A ranked series of nanobody variants against a DUF1830 domain-containing protein

The starting design was a nanobody modelled against the β-strands and adjoining loops of a DUF1830 domain-containing protein from Leptolyngbyaceae.

Target sequence: MNSLSTSVRSALTFGLCCYVNSTPQVQIARIANIENWYFERVVFPGQRLLFEAPDNAHLEIHTGAIASAVLTDTIACSSLKVKSSEG

Starting nanobody: QLQLQESGPGLVKPSETLSLTCTVSGGPVMKKGTELGWIRQPPGKGLEWIGHIWSSGITFYNPSLENRVTISVDTSKNQFSLKLSSVTAADTAVYYCARYRGGYSAKSQGPFGYRGQGTLVTVSS

Structure prediction before any mutation:
Amino acid sequence: MNSLSTSVRSALTFGLCCYVNSTPQVQIARIANIENWYFERVVFPGQRLLFEAPDNAHLEIHTGAIASAVLTDTIACSSLKVKSSEG
Amino acid sequence: QLQLQESGPGLVKPSETLSLTCTVSGGPVMKKGTELGWIRQPPGKGLEWIGHIWSSGITFYNPSLENRVTISVDTSKNQFSLKLSSVTAADTAVYYCARYRGGYSAKSQGPFGYRGQGTLVTVSS
Repeated sequence: MNSLSTSVRSALTFGLCCYVNSTPQVQIARIANIENWYFERVVFPGQRLLFEAPDNAHLEIHTGAIASAVLTDTIACSSLKVKSSEG
Repeated sequence: QLQLQESGPGLVKPSETLSLTCTVSGGPVMKKGTELGWIRQPPGKGLEWIGHIWSSGITFYNPSLENRVTISVDTSKNQFSLKLSSVTAADTAVYYCARYRGGYSAKSQGPFGYRGQGTLVTVSS
């Protein structure tokens, strides 16, 4: 079958990203704009969060108590990519 | 289903090294995209991030602790560990280990991932 190379999952370009919570408040970092791909993490004050995400992903930052956090920022993951060790 | 259990001494003397182990059951401790970490809660205070290790071996530590903390993984025992050196009374807390893996199959995890029940470590002479 010649269709093995056309998998939807294989079409996504993933990059290694780093987000830093530089605030004194607990945050929830969430990606919700990518079909069938899930990401949701607590990010403590001062925490550097390393994660892989598709290049077109948007990281939502929700701030406040975990059960009642509100959206306070939306960041393109392309802007969070870490520098490659080769260059 | 994954379960995590902290183990180690409940009492540590000042200036010594706090050493804890997290044992993972129900699946491998490390897979591509895995983040393994430690958090703590001092008495009467909120949760504090200690650090984590990514599946590649890259580590990030809380800047307030980074000179004293080491996180390591032993895949042969399906465990990961915390060492915190030169402890003082301020390091008394309930310590939790956590394992997270995002991606296509991560929907069953909450924002903390899978987390242990916690273990109290008291620093006292």

Numbering is sequential along each chain. In CDR1, Glu35 formed a salt bridge with target Arg41. Framework Ile39, Leu47 and Trp49 gathered around target Phe44, while CDR2 lay along the target strand bearing Arg48 and Leu50. CDR3 reached target Trp37 and Tyr38, and its Pro111 and Phe112 covered a hydrophobic patch around target Val42. All structures and mutational effects were computed predictions, not measurements. Each step was made from, and compared with, the best design so far, termed the baseline.

Step 1. Tyr100Gly, Lys107Val and Pro111Leu replaced CDR3 residues resting on target Arg41, Tyr38 and the Val42 patch, respectively. Predicted affinity fell sharply. The variant could not be placed reliably, perhaps partly because glycine removed the aromatic packing and loosened the loop.

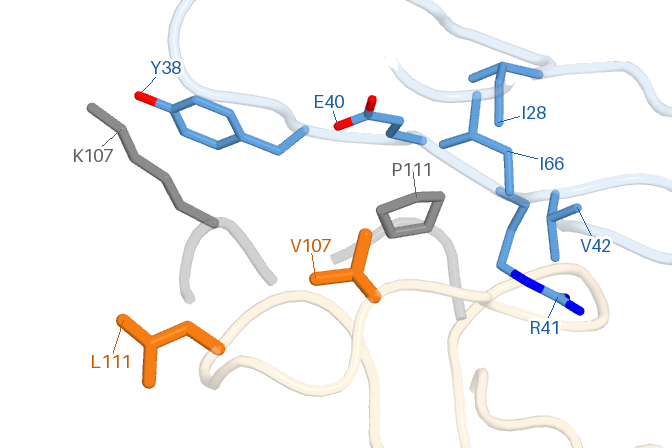
Pro111Leu and Lys107Val overlaid on the earlier pose near target Tyr38 and Val42, with old side chains gray, new ones orange and target residues blue. Dashes in these pictures mark polar contacts in a single prediction; the text counts only contacts that most of the models share.

Step 2. His52Ile, Gly103Asp and Pro111Asp altered a histidine hydrogen-bonded to the target Arg48 backbone, a glycine grazing target Trp37 and Tyr38, and the same proline. The set was predicted to be strongly deleterious. No dependable pose emerged; burying a carboxylate in the hydrophobic patch was one plausible cost.

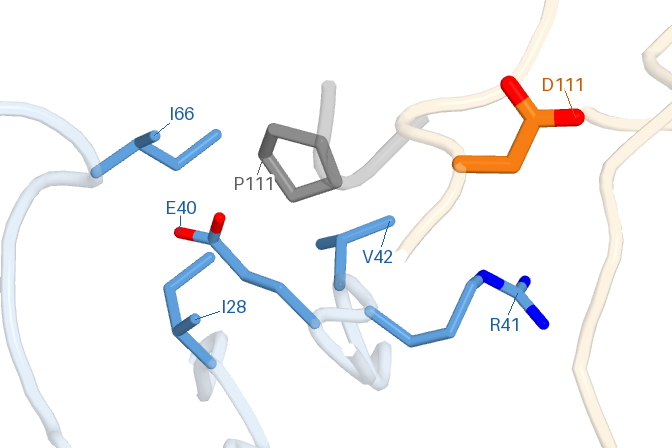
Pro111Asp overlaid on the earlier pose near target Ile28, Glu40 and Val42.

Step 3. Ala106Leu and Lys107Val changed residues beside target Tyr38, and Phe112Leu replaced a ring contacting target Val42, Phe44 and Ile66. A large fall in predicted affinity followed. The binding mode was uncertain, although leucine may have filled the ring's space poorly.

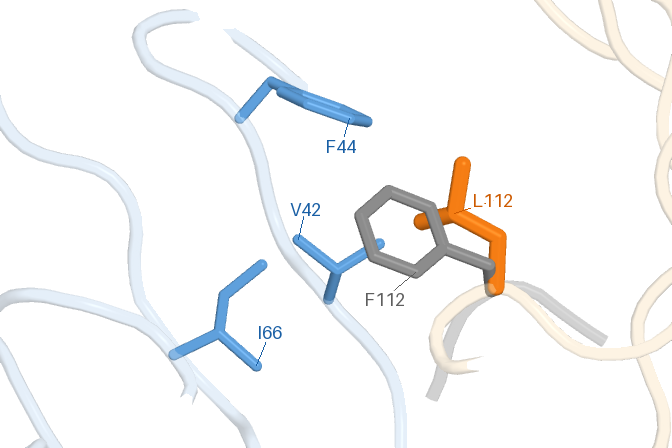
Phe112Leu superimposed on the earlier pose beside target Val42, Phe44 and Ile66.

Step 4. Lys32Arg, Gly33Asn and Ser105Gly involved a lysine that brushed target Glu52 and two residues without persistent contacts. Predicted affinity rose markedly, and the variant became the baseline. Arg32 formed a salt bridge with target Glu52, against which Asn33 also packed. Gly105 made a main-chain hydrogen bond with target Asn36, possibly through glycine's greater backbone freedom, and binder His52 and Tyr100 gained packing. The mutations' individual contributions were not separated.

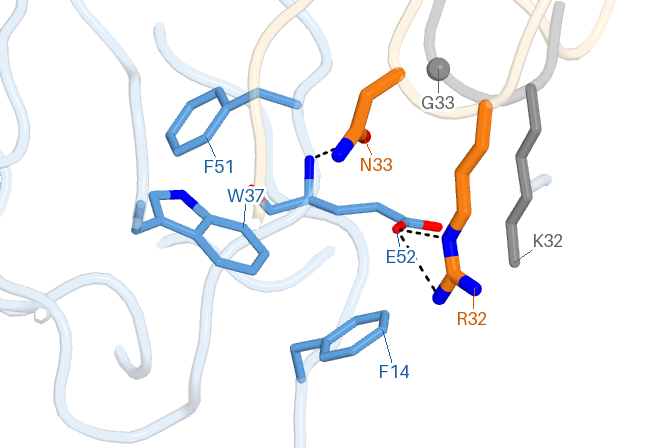
Lys32Arg and Gly33Asn near target Trp37 and Glu52.

Step 5. Trp54Tyr, at a CDR2 residue covering target Leu16, Leu50 and Phe51, was paired with Pro111Leu at the Val42 patch. Predicted affinity dropped steeply. Tyr54 gained hydrogen bonds to the target backbone but lost target Leu16 and Phe51, and binder His52 lost its bond to target Arg48. Leu111 kept most of proline's contacts, suggesting that losing the broad indole surface mattered more.

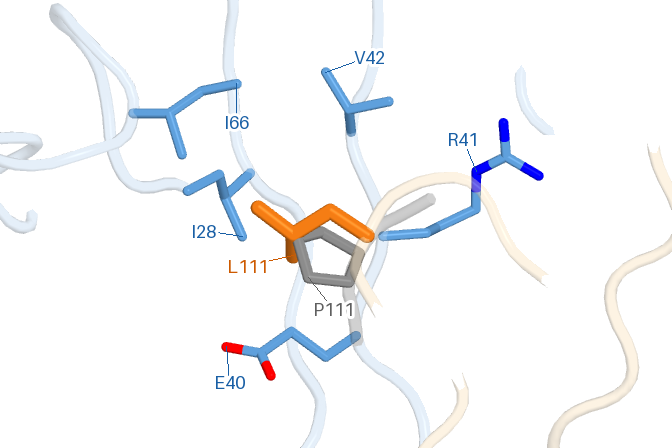
Pro111Leu among target Ile28, Glu40 and Val42.

Step 6. Tyr100Lys and Tyr104Met removed rings lying, respectively, along target Tyr38 to Arg41 and against target Arg9, Asn36 and Trp37. The pair was predicted to be highly deleterious, and the complex was poorly defined. Lost aromatic packing, or repulsion between lysine and target Arg41, could have contributed.

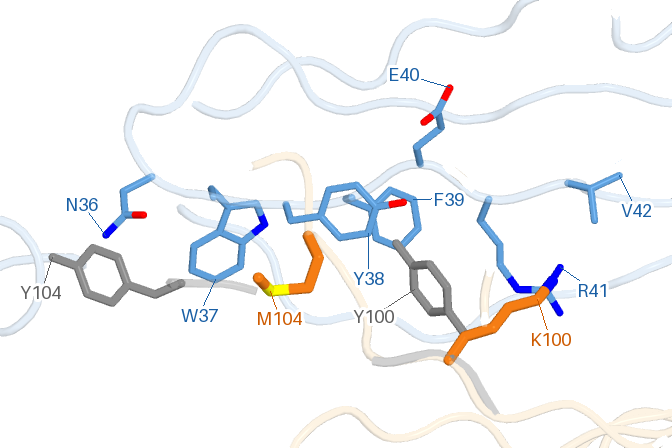
Tyr100Lys and Tyr104Met overlaid on the earlier pose near target Trp37 and Arg41.

Step 7. Arg32Tyr and Phe112Lys changed the salt-bridge partner of target Glu52 and the ring on target Val42 and Ile66. Predicted affinity fell substantially. Tyr32 offered a hydrogen bond in place of the salt bridge, while Lys112 scarcely reached the hydrophobic patch, which probably suited its charge poorly.

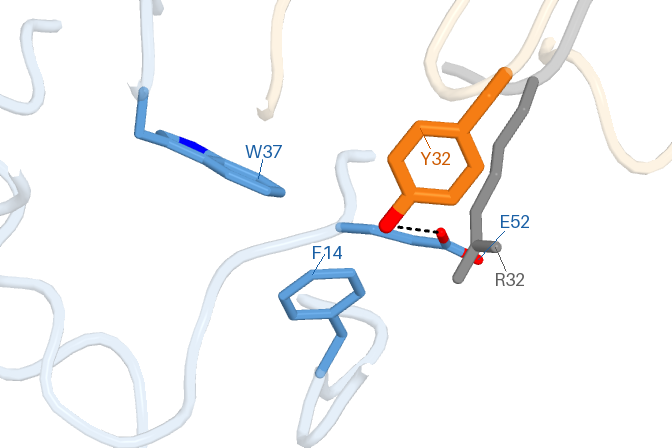
Arg32Tyr beside target Phe14, Trp37 and Glu52.

Step 8. Phe60Tyr, Gly103Ile and Lys107Phe affected packing on target Arg48 and Leu50, a main-chain bond with target Tyr38, and a glancing contact with that tyrosine, respectively. The predicted effect was severely deleterious. No pose was trustworthy; a β-branched residue at 103 may have disfavored the backbone pairing.

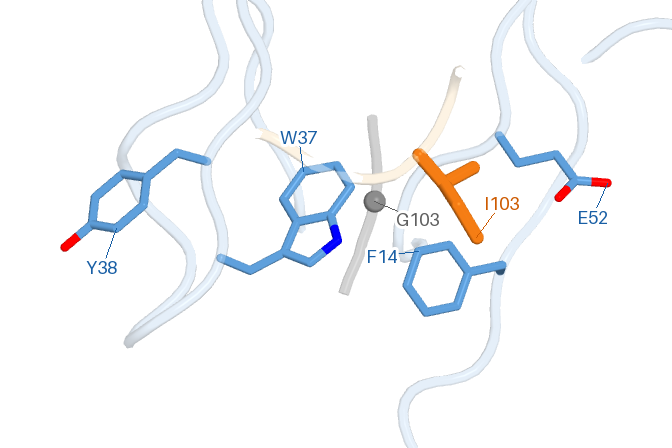
Gly103Ile near target Trp37 and Tyr38.

Step 9. Tyr104Asp, Gly110Ile and Pro111Tyr replaced the ring on target Trp37, a glycine whose backbone bonded to target Tyr38, and the proline on target Val42. Predicted affinity fell far below the baseline. The nanobody's placement was unresolved, conceivably because two bulky neighbors crowded a close-fitting stretch of CDR3.

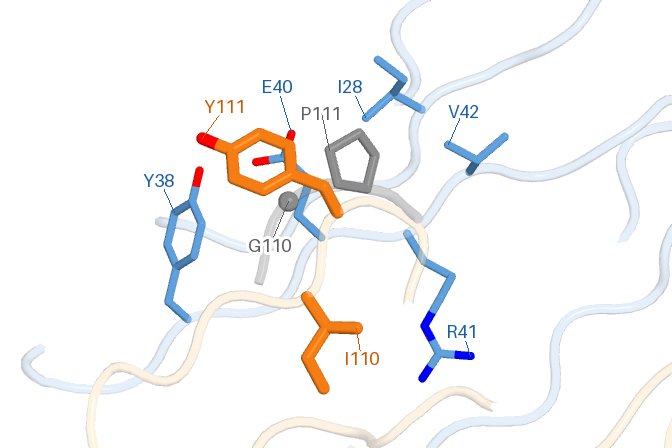
Pro111Tyr and Gly110Ile near target Tyr38, Glu40 and Val42.

Step 10. Ser56Asn, at a position without stable contacts, accompanied Tyr100Leu and Gln109Leu. Both latter positions had touched target Tyr38, and Tyr100 had also bonded to the target Glu40 backbone. The combination was predicted to be strongly deleterious. It yielded no reliable complex, though leucine may have replaced tyrosine's flat ring poorly.

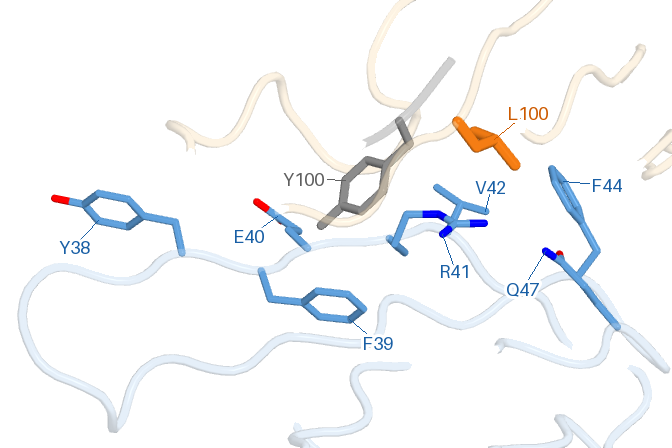
Tyr100Leu beside target Tyr38, Glu40 and Arg41.

Step 11. Glu35Asp shortened the partner of target Arg41, Arg101Tyr changed a residue skimming target Tyr38, and Pro111Leu recurred at the Val42 patch. Predicted affinity rose, and all three mutations entered the baseline. Asp35 kept the salt bridge, Tyr101 made no lasting contact, and Leu111 exchanged target Arg41 for Ile66 while retaining its main-chain bond. Binder His52 gained packing, but Tyr100 lost contacts, leaving the cause of the gain unclear. Leucine was evidently tolerated at 111 in this setting.

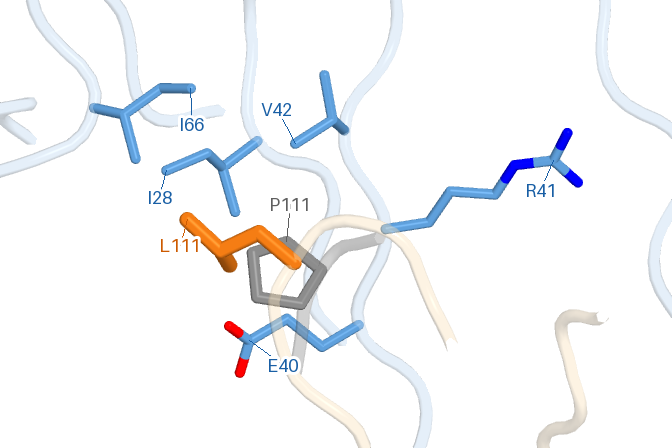
Pro111Leu with target Ile28, Val42 and Ile66.

Step 12. Trp54Tyr, Tyr100Asn and Tyr104Gly reduced the aromatic side chains over target Leu50, Arg41 and Trp37, respectively. There was a large loss of predicted affinity. Asn100 still touched target Arg41, but Tyr54 again lost target Leu16 and Phe51, and Gly104 made only faint contacts. Reduced nonpolar burial was the likely cause.

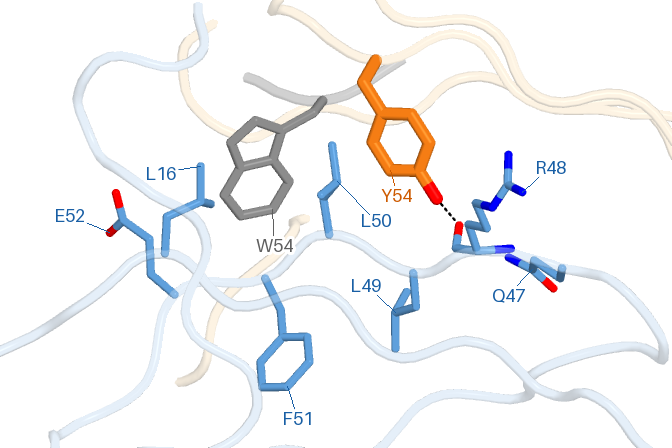
Trp54Tyr near target Leu16, Leu50 and Phe51.

Step 13. Asn33Val, Ile58Ala and Ser108Tyr changed residues contacting target Glu52, Leu50 and Tyr38, respectively. Together they were predicted to be highly deleterious. The model gave no clear arrangement; valine's inability to keep asparagine's side-chain hydrogen bond and alanine's smaller surface were possible factors.

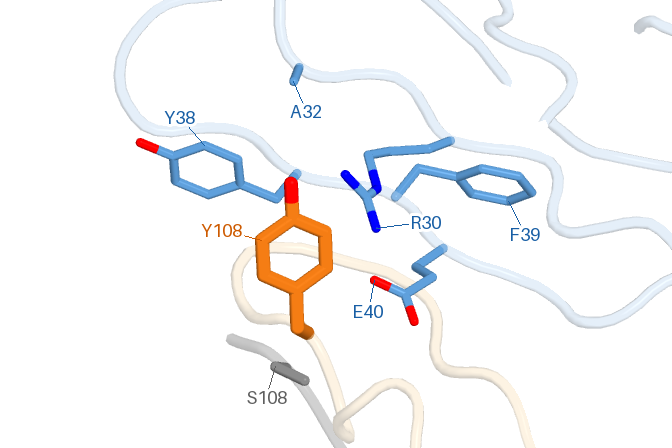
Ser108Tyr near target Arg30, Tyr38 and Glu40.

Step 14. Asn33Arg and Trp54Leu replaced the amide bonded to target Glu52 and the indole spanning target Leu16, Leu50 and Phe51. Predicted affinity fell sharply, with no convincing pose. Like tyrosine, leucine may have been too small at 54.

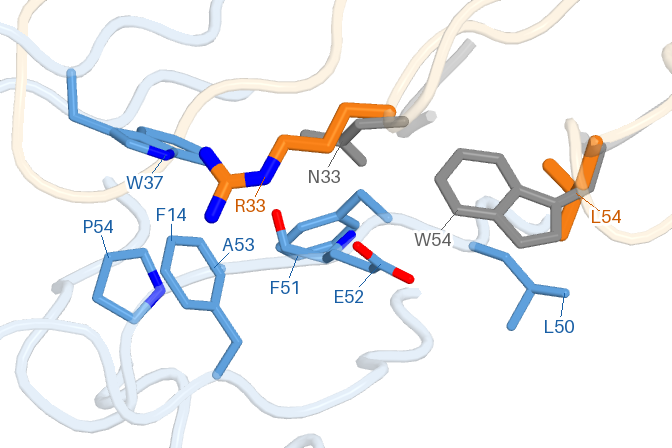
Trp54Leu and Asn33Arg superimposed on the earlier pose near target Leu50, Phe51 and Glu52.

Step 15. Lys31Thr altered a residue without sustained contacts, while Leu111Pro returned proline to the position against target Ile28, Glu40, Val42 and Ile66. The pair was predicted to be beneficial and was carried into the baseline. Pro111 kept the main-chain bond with target Val42 but lost the contact with Ile66, and Thr31 remained unengaged. The contacts did not explain the gain; proline may have stiffened the loop favorably, although its effect was not isolated.

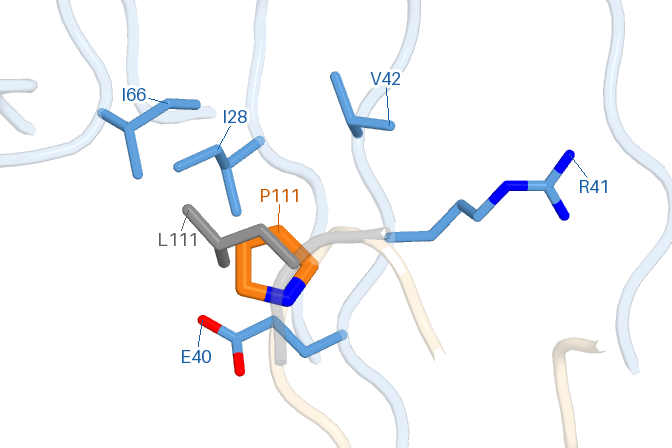
Leu111Pro among target Ile28, Glu40 and Val42.

Step 16. Gly102Ile and Gly110Thr added side chains to two glycines, the first grazing target Tyr38 and the second bonded to it. Predicted affinity fell. Ile102 gained packing on target Trp37, Phe39 and Phe51, but binder residues 108 to 110 lost their hold on target Tyr38, which apparently outweighed that gain.

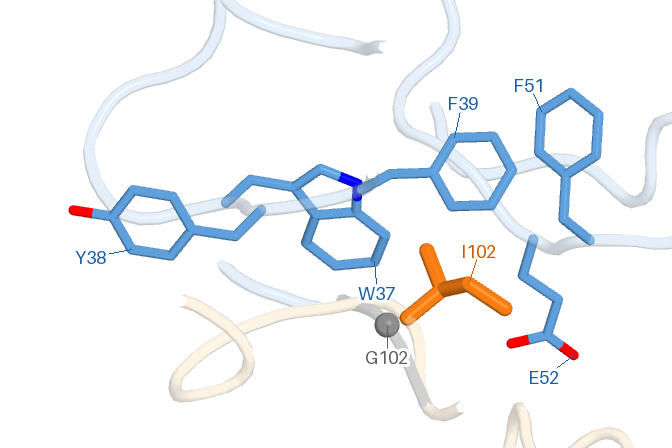
Gly102Ile near target Trp37, Phe39 and Phe51.

Step 17. Asn33Phe, Tyr100Trp and Lys107Val changed residues bonded to target Glu52, resting on target Arg41 and brushing target Tyr38, respectively. The result was predicted to be strongly deleterious. Phe33 reached target Leu16 but lacked the hydrogen bond, Trp100 stayed on target Arg41, and Val107 made no regular contact. Binder Gln109 also lost its bond to target Tyr38, so forfeited polar interactions may have been responsible.

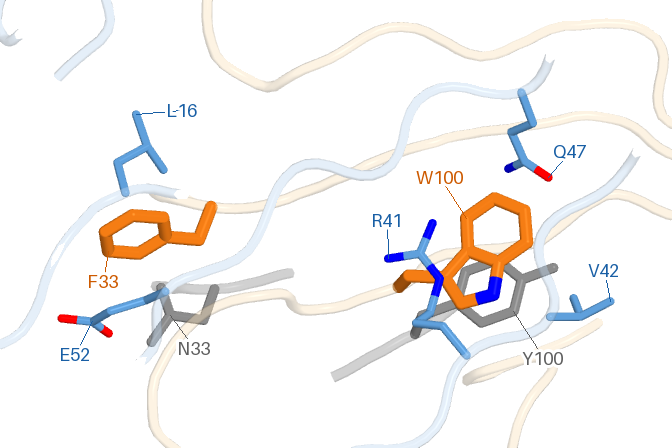
Asn33Phe and Tyr100Trp with target Leu16, Arg41 and Glu52.

Step 18. His52Met, Gly110His and Phe112Ala replaced the histidine bonded to target Gln47 and Arg48, the glycine at target Tyr38, and the ring on target Val42 and Ile66. Predicted affinity declined greatly, and the nanobody adopted a different pose. Met52 lay on target Val42 and Phe44, His110 bonded to target Arg30 and Tyr38, and Ala112 disengaged. Removing two anchors probably permitted the shift.

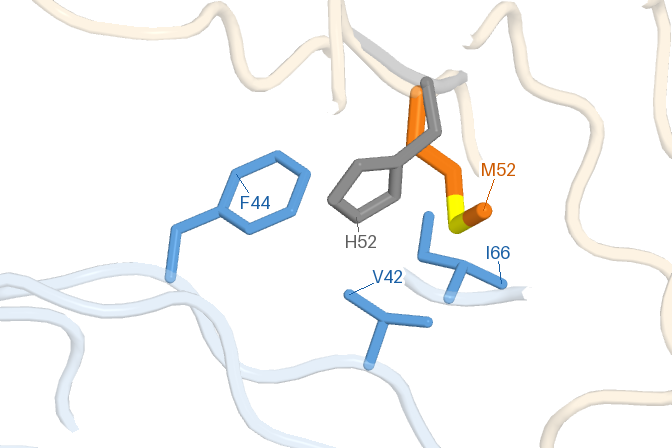
His52Met near target Val42, Phe44 and Ile66, with the previous nanobody overlaid on the new pose.

The best design came from step 15, with a confidently modelled interface and predicted affinity far above that of the start. It carried Lys31Thr, Lys32Arg, Gly33Asn, Glu35Asp, Arg101Tyr and Ser105Gly.

Final nanobody: QLQLQESGPGLVKPSETLSLTCTVSGGPVMTRNTDLGWIRQPPGKGLEWIGHIWSSGITFYNPSLENRVTISVDTSKNQFSLKLSSVTAADTAVYYCARYYGGYGAKSQGPFGYRGQGTLVTVSS

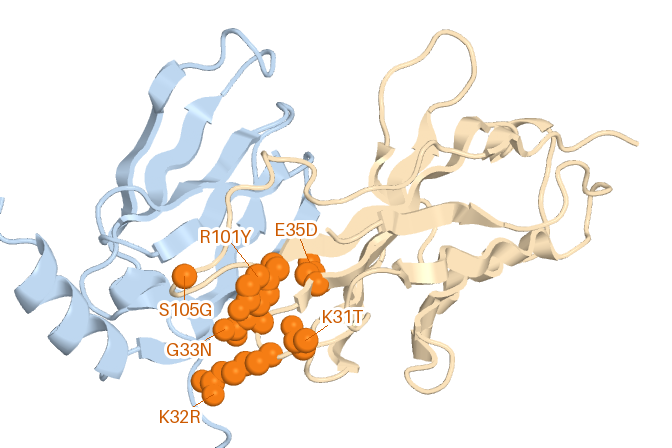
The final complex, with the target pale blue, the nanobody pale orange and side chains differing from the start as orange spheres.

Because mutations came in groups, preferences at single positions remained inferences. The predictions favored hydrophobic cover from framework Ile39, Leu47 and Trp49 around target Phe44, and from binder Trp54, Ile58 and Phe60 over target Leu50. At the target Val42 patch, they favored Phe112 with proline at 111, although leucine was tolerated there. The preferred polar partners were Arg32 and Asn33 for target Glu52, an acidic residue at 35 for target Arg41, and His52 for target Gln47 and Arg48. In CDR3, the best models kept tyrosines at 100 and 104, and glycines at 103, 105 and 110 whose backbones bonded to target Asn36 or Tyr38. The predictions disfavored variants that shrank the aromatic anchors, placed charge at 111 or 112, or added bulk at Gly103 or Gly110.